# Designing a nanobody against a ribonuclease P protein

The starting design is a nanobody (VHH) that sits against the protein component of Halorhodospira ribonuclease P. The structures and effects described here are computed predictions, not measurements.

Target: MSADERFPRGARLLRRREFEGVLRAPEWRTANRYFRVSARQNQCGRPRLGLAVPKRVLRLAIQRHRVKRIIRESFRVRQGGLPDHDFVVGVRGAVAEADNATLFSALEELWAHARGRPCDGS

Starting nanobody: QVQLVESGGGSVQAGGSLRLSCAASGSTSNIMSYGWFRQAPGKEREGVAALNTDDRTPYYANSVKGRFTVSLDNAKNTVYLQMNSLKPEDTALYYCAASKLESDRPLSRSLYKYWGQGTQVTVSA

Co-folded model of the target and the binder:
Amino acid sequence: MSADERFPRGARLLRRREFEGVLRAPEWRTANRYFRVSARQNQCGRPRLGLAVPKRVLRLAIQRHRVKRIIRESFRVRQGGLPDHDFVVGVRGAVAEADNATLFSALEELWAHARGRPCDGS
Amino acid sequence: QVQLVESGGGSVQAGGSLRLSCAASGSTSNIMSYGWFRQAPGKEREGVAALNTDDRTPYYANSVKGRFTVSLDNAKNTVYLQMNSLKPEDTALYYCAASKLESDRPLSRSLYKYWGQGTQVTVSA
């Protein structure tokens, strides 16, 4: 089983300090209608994922659980092509009304941009 | 998908002005950023001006600040680049670009997925 298809605990941005560091001082930010990404190079030798899915944006726990699952699955599938950055993914209110296919497509656009961001400017 | 068609290019003497237009068609409702890029012979394509579609915030390369103005007409889905006080160094093929993403680096070429064919701007001394 290839490493890019697994989502081990080492790929999770679990410590609050690390999570807040990406939000406070990202190297870059992108967004679309559904999601925001803040990203910062790490010292871990792999991409890592943090989630910002607050109650003020999605009031129901089932809504938050659904979106978190979609983000994690999307990251798990794409992580092999991502740079060694910590990625914090936040949600916008429009996610509540979108179907799963739309949300996966929106995340793919953010990951595709992330893959095109090596230091050489491609 | 999104199609972009530039127009308004041409030849002008230094000190002159040109206005470029970029008509966007197709699935334009999800576009979050428009950008203008240029490529001179032997050089890499560089960002010149960009605009966020939400709040109309413009961004400019340092080399064109004060001389160029980007704007958007939402009713016509048309982005404009007003170029004043043109210099020979502004000679390039100018491209319109669009993205379904917004970014804190809006002049970065990698942000943009959709591109026009380009319109030539030539500024003679």

Residues are numbered sequentially along each chain. In the binder's CDR3 loop, Glu102 through Arg105 hydrogen-bond to the backbone of a target strand, Glu27 to Ala31. Binder Lys100 forms a salt bridge with Glu109 on a target helix, and binder Leu101 rests against target Asn32, Leu110 and His113. In CDR1, Asn30 hydrogen-bonds to target Arg33. Every replacement is made in the binder, starting from the best design so far, called the parent sequence.

1. Is predicted binding preserved in the Leu101Phe variant? Result: No, it is reduced. Phenylalanine keeps leucine's partners and adds target Glu109, but binder Lys100 stops packing on that glutamate, and binder Asp104 loses its contact with target Trp28 and a backbone bond to Arg29. The larger ring may unsettle its neighbours. Leucine stays.

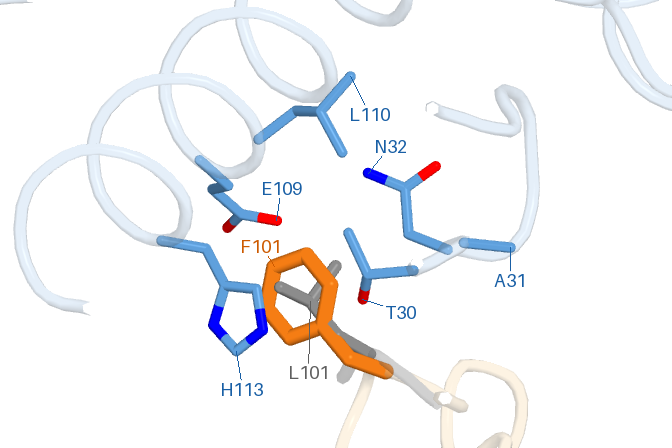
Leu101Phe near target Asn32, Glu109, Leu110 and His113, with the old side chain gray, the new one orange and target residues blue. Throughout, dashed lines are the polar contacts of just the one model drawn; the discussion ignores those that don't recur across predictions.

2. Could you tell me whether Asp104Gly improves predicted affinity? Result: No, it drops. Glycine keeps one backbone bond to target Arg29 but gives up a second hydrogen bond and the packing on Trp28 and Arg29. Binder Arg105 also lets go of target Glu27. A side chain here probably steadies the loop against the strand, and aspartate stays.

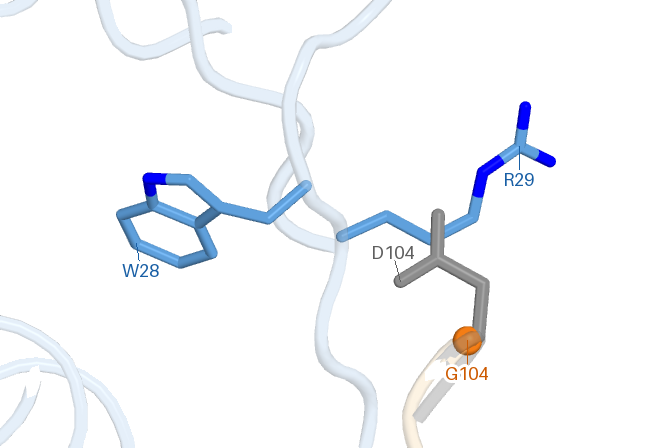
Asp104Gly beside target Trp28 and Arg29.

3. How would you characterise the effect of Ser103Asp? Result: Favourable, as modelled binding improves. Serine bonded to the backbone of target Arg29. Aspartate instead packs on target Thr30, hydrogen-bonds to His113 and forms a salt bridge with Arg117. Binder Asp104 also pairs with Arg117, while losing its bonds to Arg29. Negative charge appears to suit this basic patch, and the variant becomes the parent sequence.

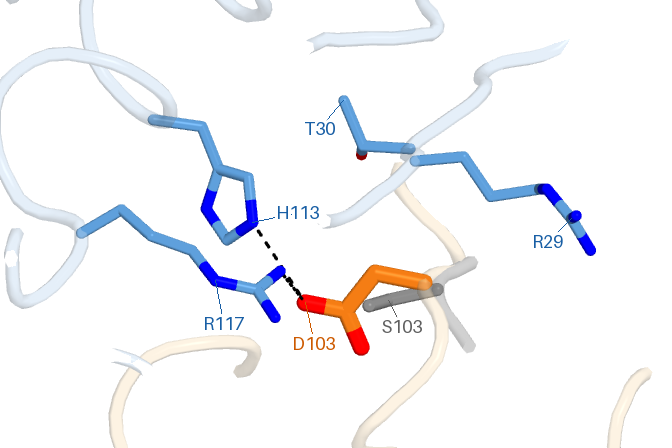
Ser103Asp among target Arg29, Thr30, His113 and Arg117.

4. True or false: the Met32His variant would outperform the parent sequence in predicted binding. Result: False, it would fall far short. This CDR1 methionine packs on target Asn32, and with histidine no reliable binding pose emerges. A rigid, polar ring may fit poorly where a greasy chain lay, though there are no contacts to confirm it. Methionine stays.

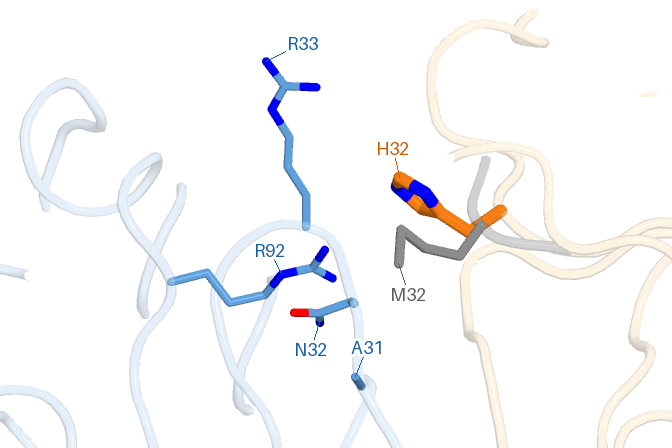
Met32His near target Ala31, Asn32, Arg33 and Arg92.

5. Is predicted binding preserved with Lys100Ser and Ser110Arg together? Result: Preserved and improved. Ser100 trades lysine's salt bridge with target Glu109 for a hydrogen bond, and binder Leu101 now packs on that glutamate. Binder position 110 stays peripheral, brushing target Asp120 and Ser122 instead of His113. The shorter serine may let the loop settle closer, but the two effects cannot be separated. Both replacements are carried forward.

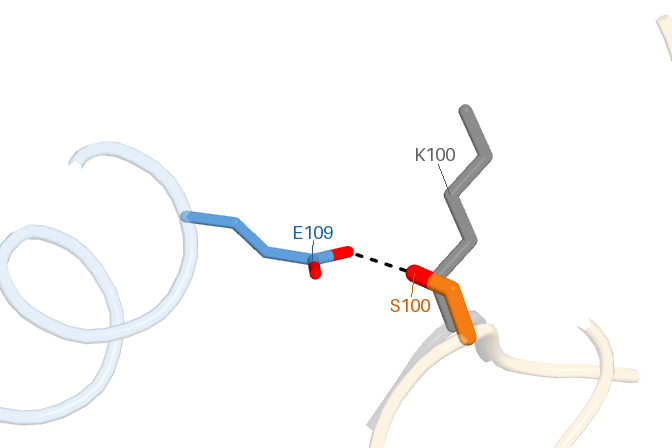
Lys100Ser beside target Glu109.

6. Would you expect Glu102Pro, Arg105His and Leu111Pro to improve affinity? Result: No, predicted affinity plunges, and the binder cannot be placed with confidence. Binder Glu102 had bonded through its backbone to target Thr30 and Ala31. Proline has no amide hydrogen and restricts the backbone, so it could break that pairing. Removing the like charge of binder Arg105 near target Arg117 brings no rescue, and Leu111 had only grazed target His113. Any of the three could contribute, and none is kept.

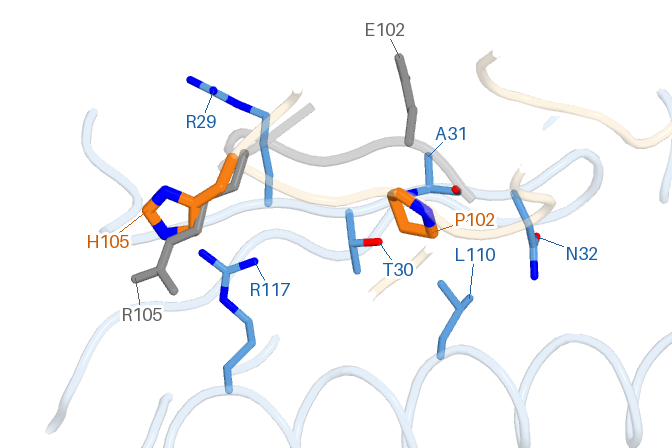
Glu102Pro and Arg105His laid onto the earlier design's pose, near target Arg29 to Asn32, Leu110 and Arg117.

7. Characterise the effect of Glu102Arg with Leu111Phe. Result: Unfavourable, as computed binding suffers. Arg102 keeps the backbone bonds but no longer packs on target Ala31, and binder Asp103 loses its packing on target Thr30. Phe111 makes fuller contact with target His113 than leucine did. Extra positive charge may be unwelcome on this arginine-rich surface, although the phenylalanine could share the blame. Both are dropped.

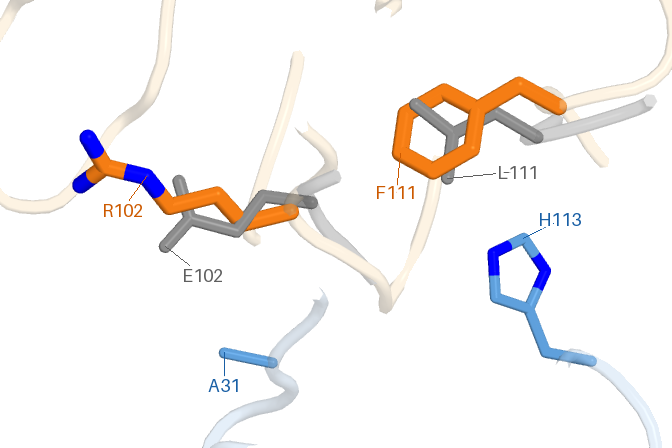
Glu102Arg and Leu111Phe with target Ala31 and His113.

8. True or false: a variant with Thr28Leu, Ser29Glu and Asp104Thr would outperform the parent sequence. Result: True, it is predicted to bind better. Thr104 gives up aspartate's salt bridge with target Arg117, but packs on both Trp28 and Arg29 and restores two hydrogen bonds to the Arg29 backbone. Binder Asp103 gains a hydrogen bond to target Thr30. In CDR1, Glu29 packs on target Arg33 where serine hydrogen-bonded, and position 28 makes no lasting contact either way. Threonine, whose branched shape favours strands, is a plausible contributor but is not tested alone. All three are carried forward.

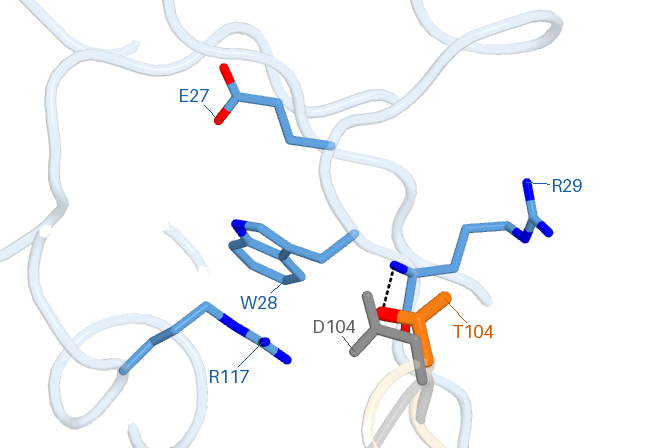
Asp104Thr with target Glu27, Trp28, Arg29 and Arg117.

9. Is predicted binding preserved in the Asp103Tyr, Thr104Ile variant? Result: No, it is greatly reduced. Tyr103 lies against target Thr30 and His113 without aspartate's hydrogen bonds or its salt bridge to Arg117. Ile104 still packs on target Trp28 and Arg29 but loses both bonds to the backbone. Packing alone seems a poor substitute for these polar links, and the parent sequence stands.

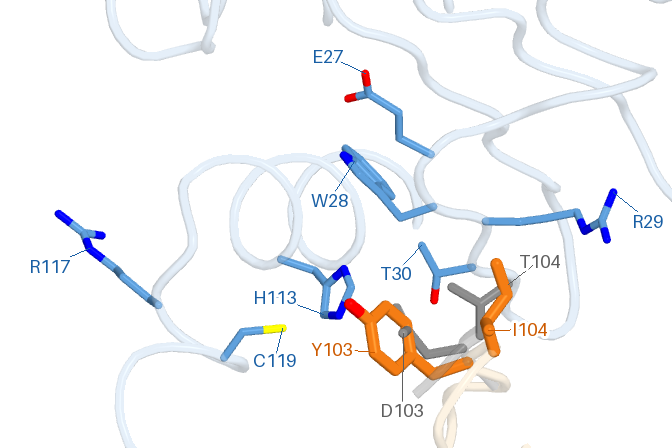
Asp103Tyr and Thr104Ile near target Glu27 to Thr30, His113 and Arg117.

10. Can you tell me whether Asp54Glu with Glu102Met improves affinity? Result: No, predicted affinity is about steady. In CDR2, glutamate preserves aspartate's salt bridge with target Arg92. Met102 keeps the backbone pairing and packing with target Ala31. Each new residue appears to do the old one's job, and neither is adopted.

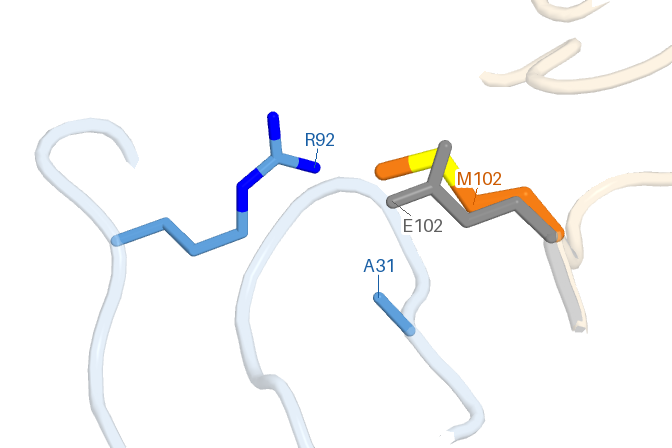
Glu102Met with target Ala31 and Arg92.

11. What is the effect of Asn30Leu, Asp103Glu and Leu111Ser? Result: Strongly unfavourable in the prediction, with no dependable pose. Leucine's side chain cannot reproduce the hydrogen bond from binder Asn30 to target Arg33. Glutamate keeps the charge at 103 but may be too long for the site among target Thr30, His113 and Arg117, while serine removes bulk at the interface's edge. The cause remains unresolved, and all three are discarded.

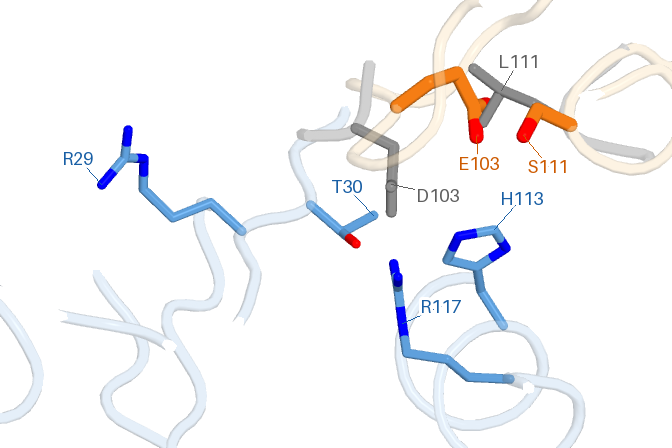
Asp103Glu and Leu111Ser laid onto the earlier design's pose, near target Arg29, Thr30, His113 and Arg117.

12. True or false: the Ser100Ile, Leu101Val variant would outperform the parent sequence. Result: False, it is predicted to underperform badly. Ile100 touches target Glu109 but cannot offer serine's hydroxyl. The shorter Val101 contacts the target helix, now including Leu110, but loses the strand's Thr30, and binder Asp103 loses its bond to target His113. The loop may span helix and strand less well, though either replacement could be responsible. Neither is kept.

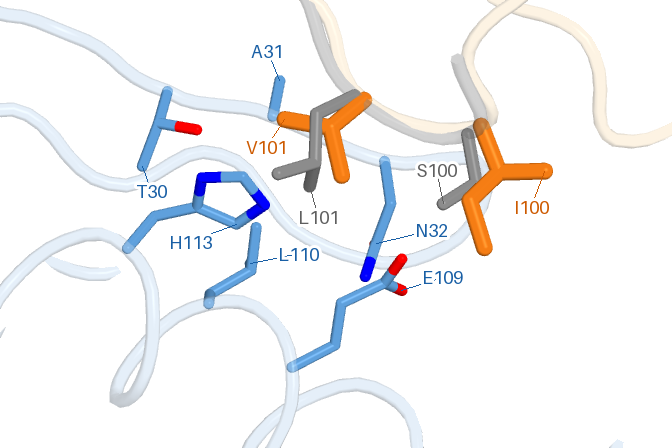
Leu101Val and Ser100Ile between target Thr30 to Asn32 and Glu109, Leu110 and His113.

13. Is predicted binding preserved with Met32Leu, Asp54Glu and Glu102Met? Result: Yes, essentially preserved. Glu54 and Met102 again keep their predecessors' contacts. Leu32 still packs on target Asn32, though no longer on Arg92. Binder Glu29 loses its packing on target Arg33, while binder Leu111 gains some on His113. Position 32 seems to accept another nonpolar chain, but the parent sequence is unchanged.

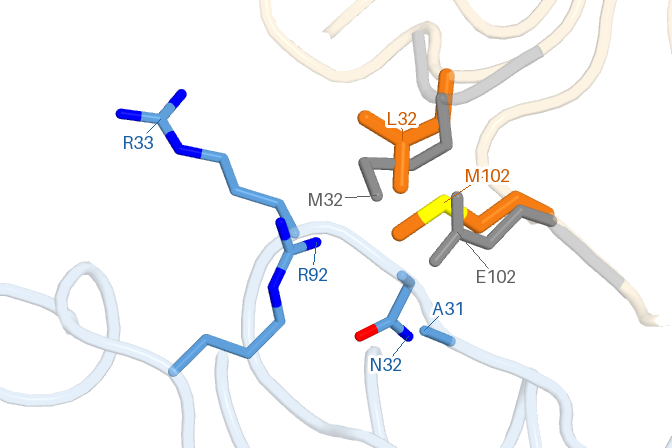
Glu102Met and Met32Leu near target Ala31, Asn32, Arg33 and Arg92.

14. Does Glu102Met on its own improve predicted affinity? Result: No, it holds roughly level. Methionine pairs with and packs on target Ala31 just as glutamate does, suggesting that the negative charge here is dispensable. Glutamate stays.

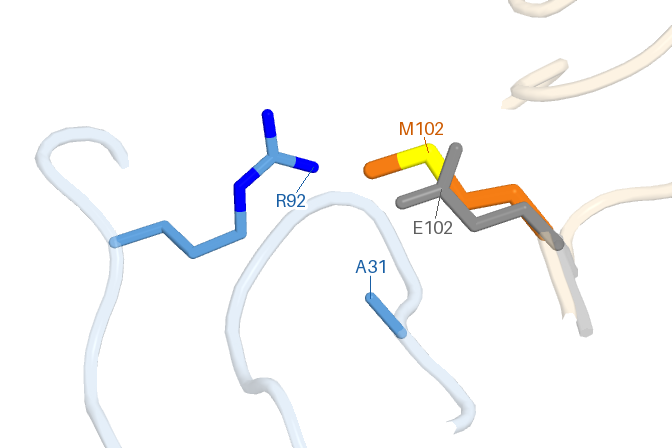
Glu102Met beside target Ala31 and Arg92.

15. How would you characterise Asp103Asn with Leu111Ile? Result: Very unfavourable, as modelled binding falls sharply. Asparagine merely packs on target Thr30, losing both hydrogen bonds and the Arg117 salt bridge. Binder Asn30 also loses its bond to target Arg33, and binder Thr104 loosens from the strand. Ile111 only skims target His113, as leucine did, so the missing charge is the likelier cause. Neither is adopted.

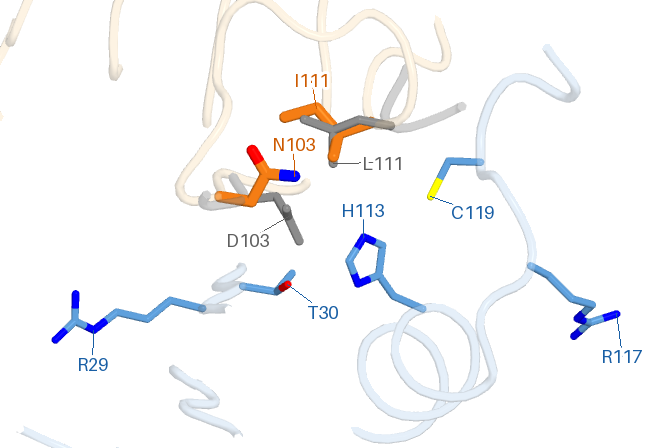
Asp103Asn and Leu111Ile near target Arg29, Thr30, His113 and Arg117.

The best design overall is variant 8, which carries Thr28Leu, Ser29Glu, Lys100Ser, Ser103Asp, Asp104Thr and Ser110Arg. Its interface is confidently modelled, and it is predicted to bind far better than the starting design.

Final nanobody: QVQLVESGGGSVQAGGSLRLSCAASGSLENIMSYGWFRQAPGKEREGVAALNTDDRTPYYANSVKGRFTVSLDNAKNTVYLQMNSLKPEDTALYYCAASSLEDTRPLSRRLYKYWGQGTQVTVSA

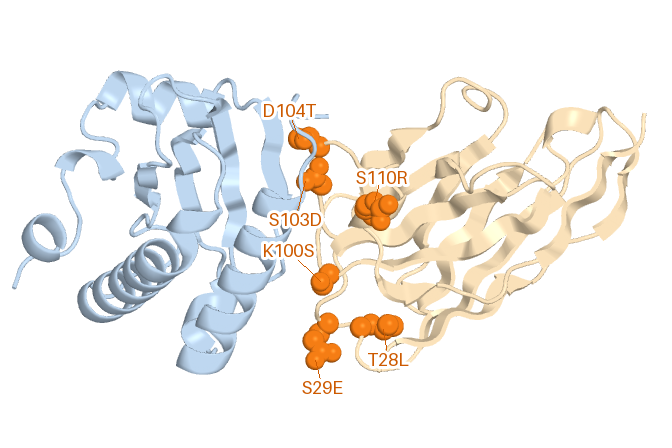
The final complex, with the target pale blue, the binder pale orange and side chains that differ from the start as orange spheres.

For this target, the predictions favour a CDR3 that pairs with the exposed strand while touching the neighbouring helix. Aspartate at binder position 103 has the clearest support, linking target Thr30, His113 and Arg117. Around it, they favour a small hydrogen-bonding residue at 100 for target Glu109, leucine at 101, and threonine at 104 against target Trp28 and Arg29. Position 102 needs a backbone able to pair with target Ala31, and either glutamate or methionine serves. Outside CDR3, the favoured design keeps Glu29 and Asn30 against target Arg33, a nonpolar chain at 32, and an acid at 54 for target Arg92.

The predictions argue against phenylalanine at 101, glycine at 104 and histidine at 32. Less certainly, because they come only in combinations, they also disfavour proline or arginine at 102, other residues in place of Asp103, and trading the hydroxyls at 100 and 104 for purely hydrophobic bulk.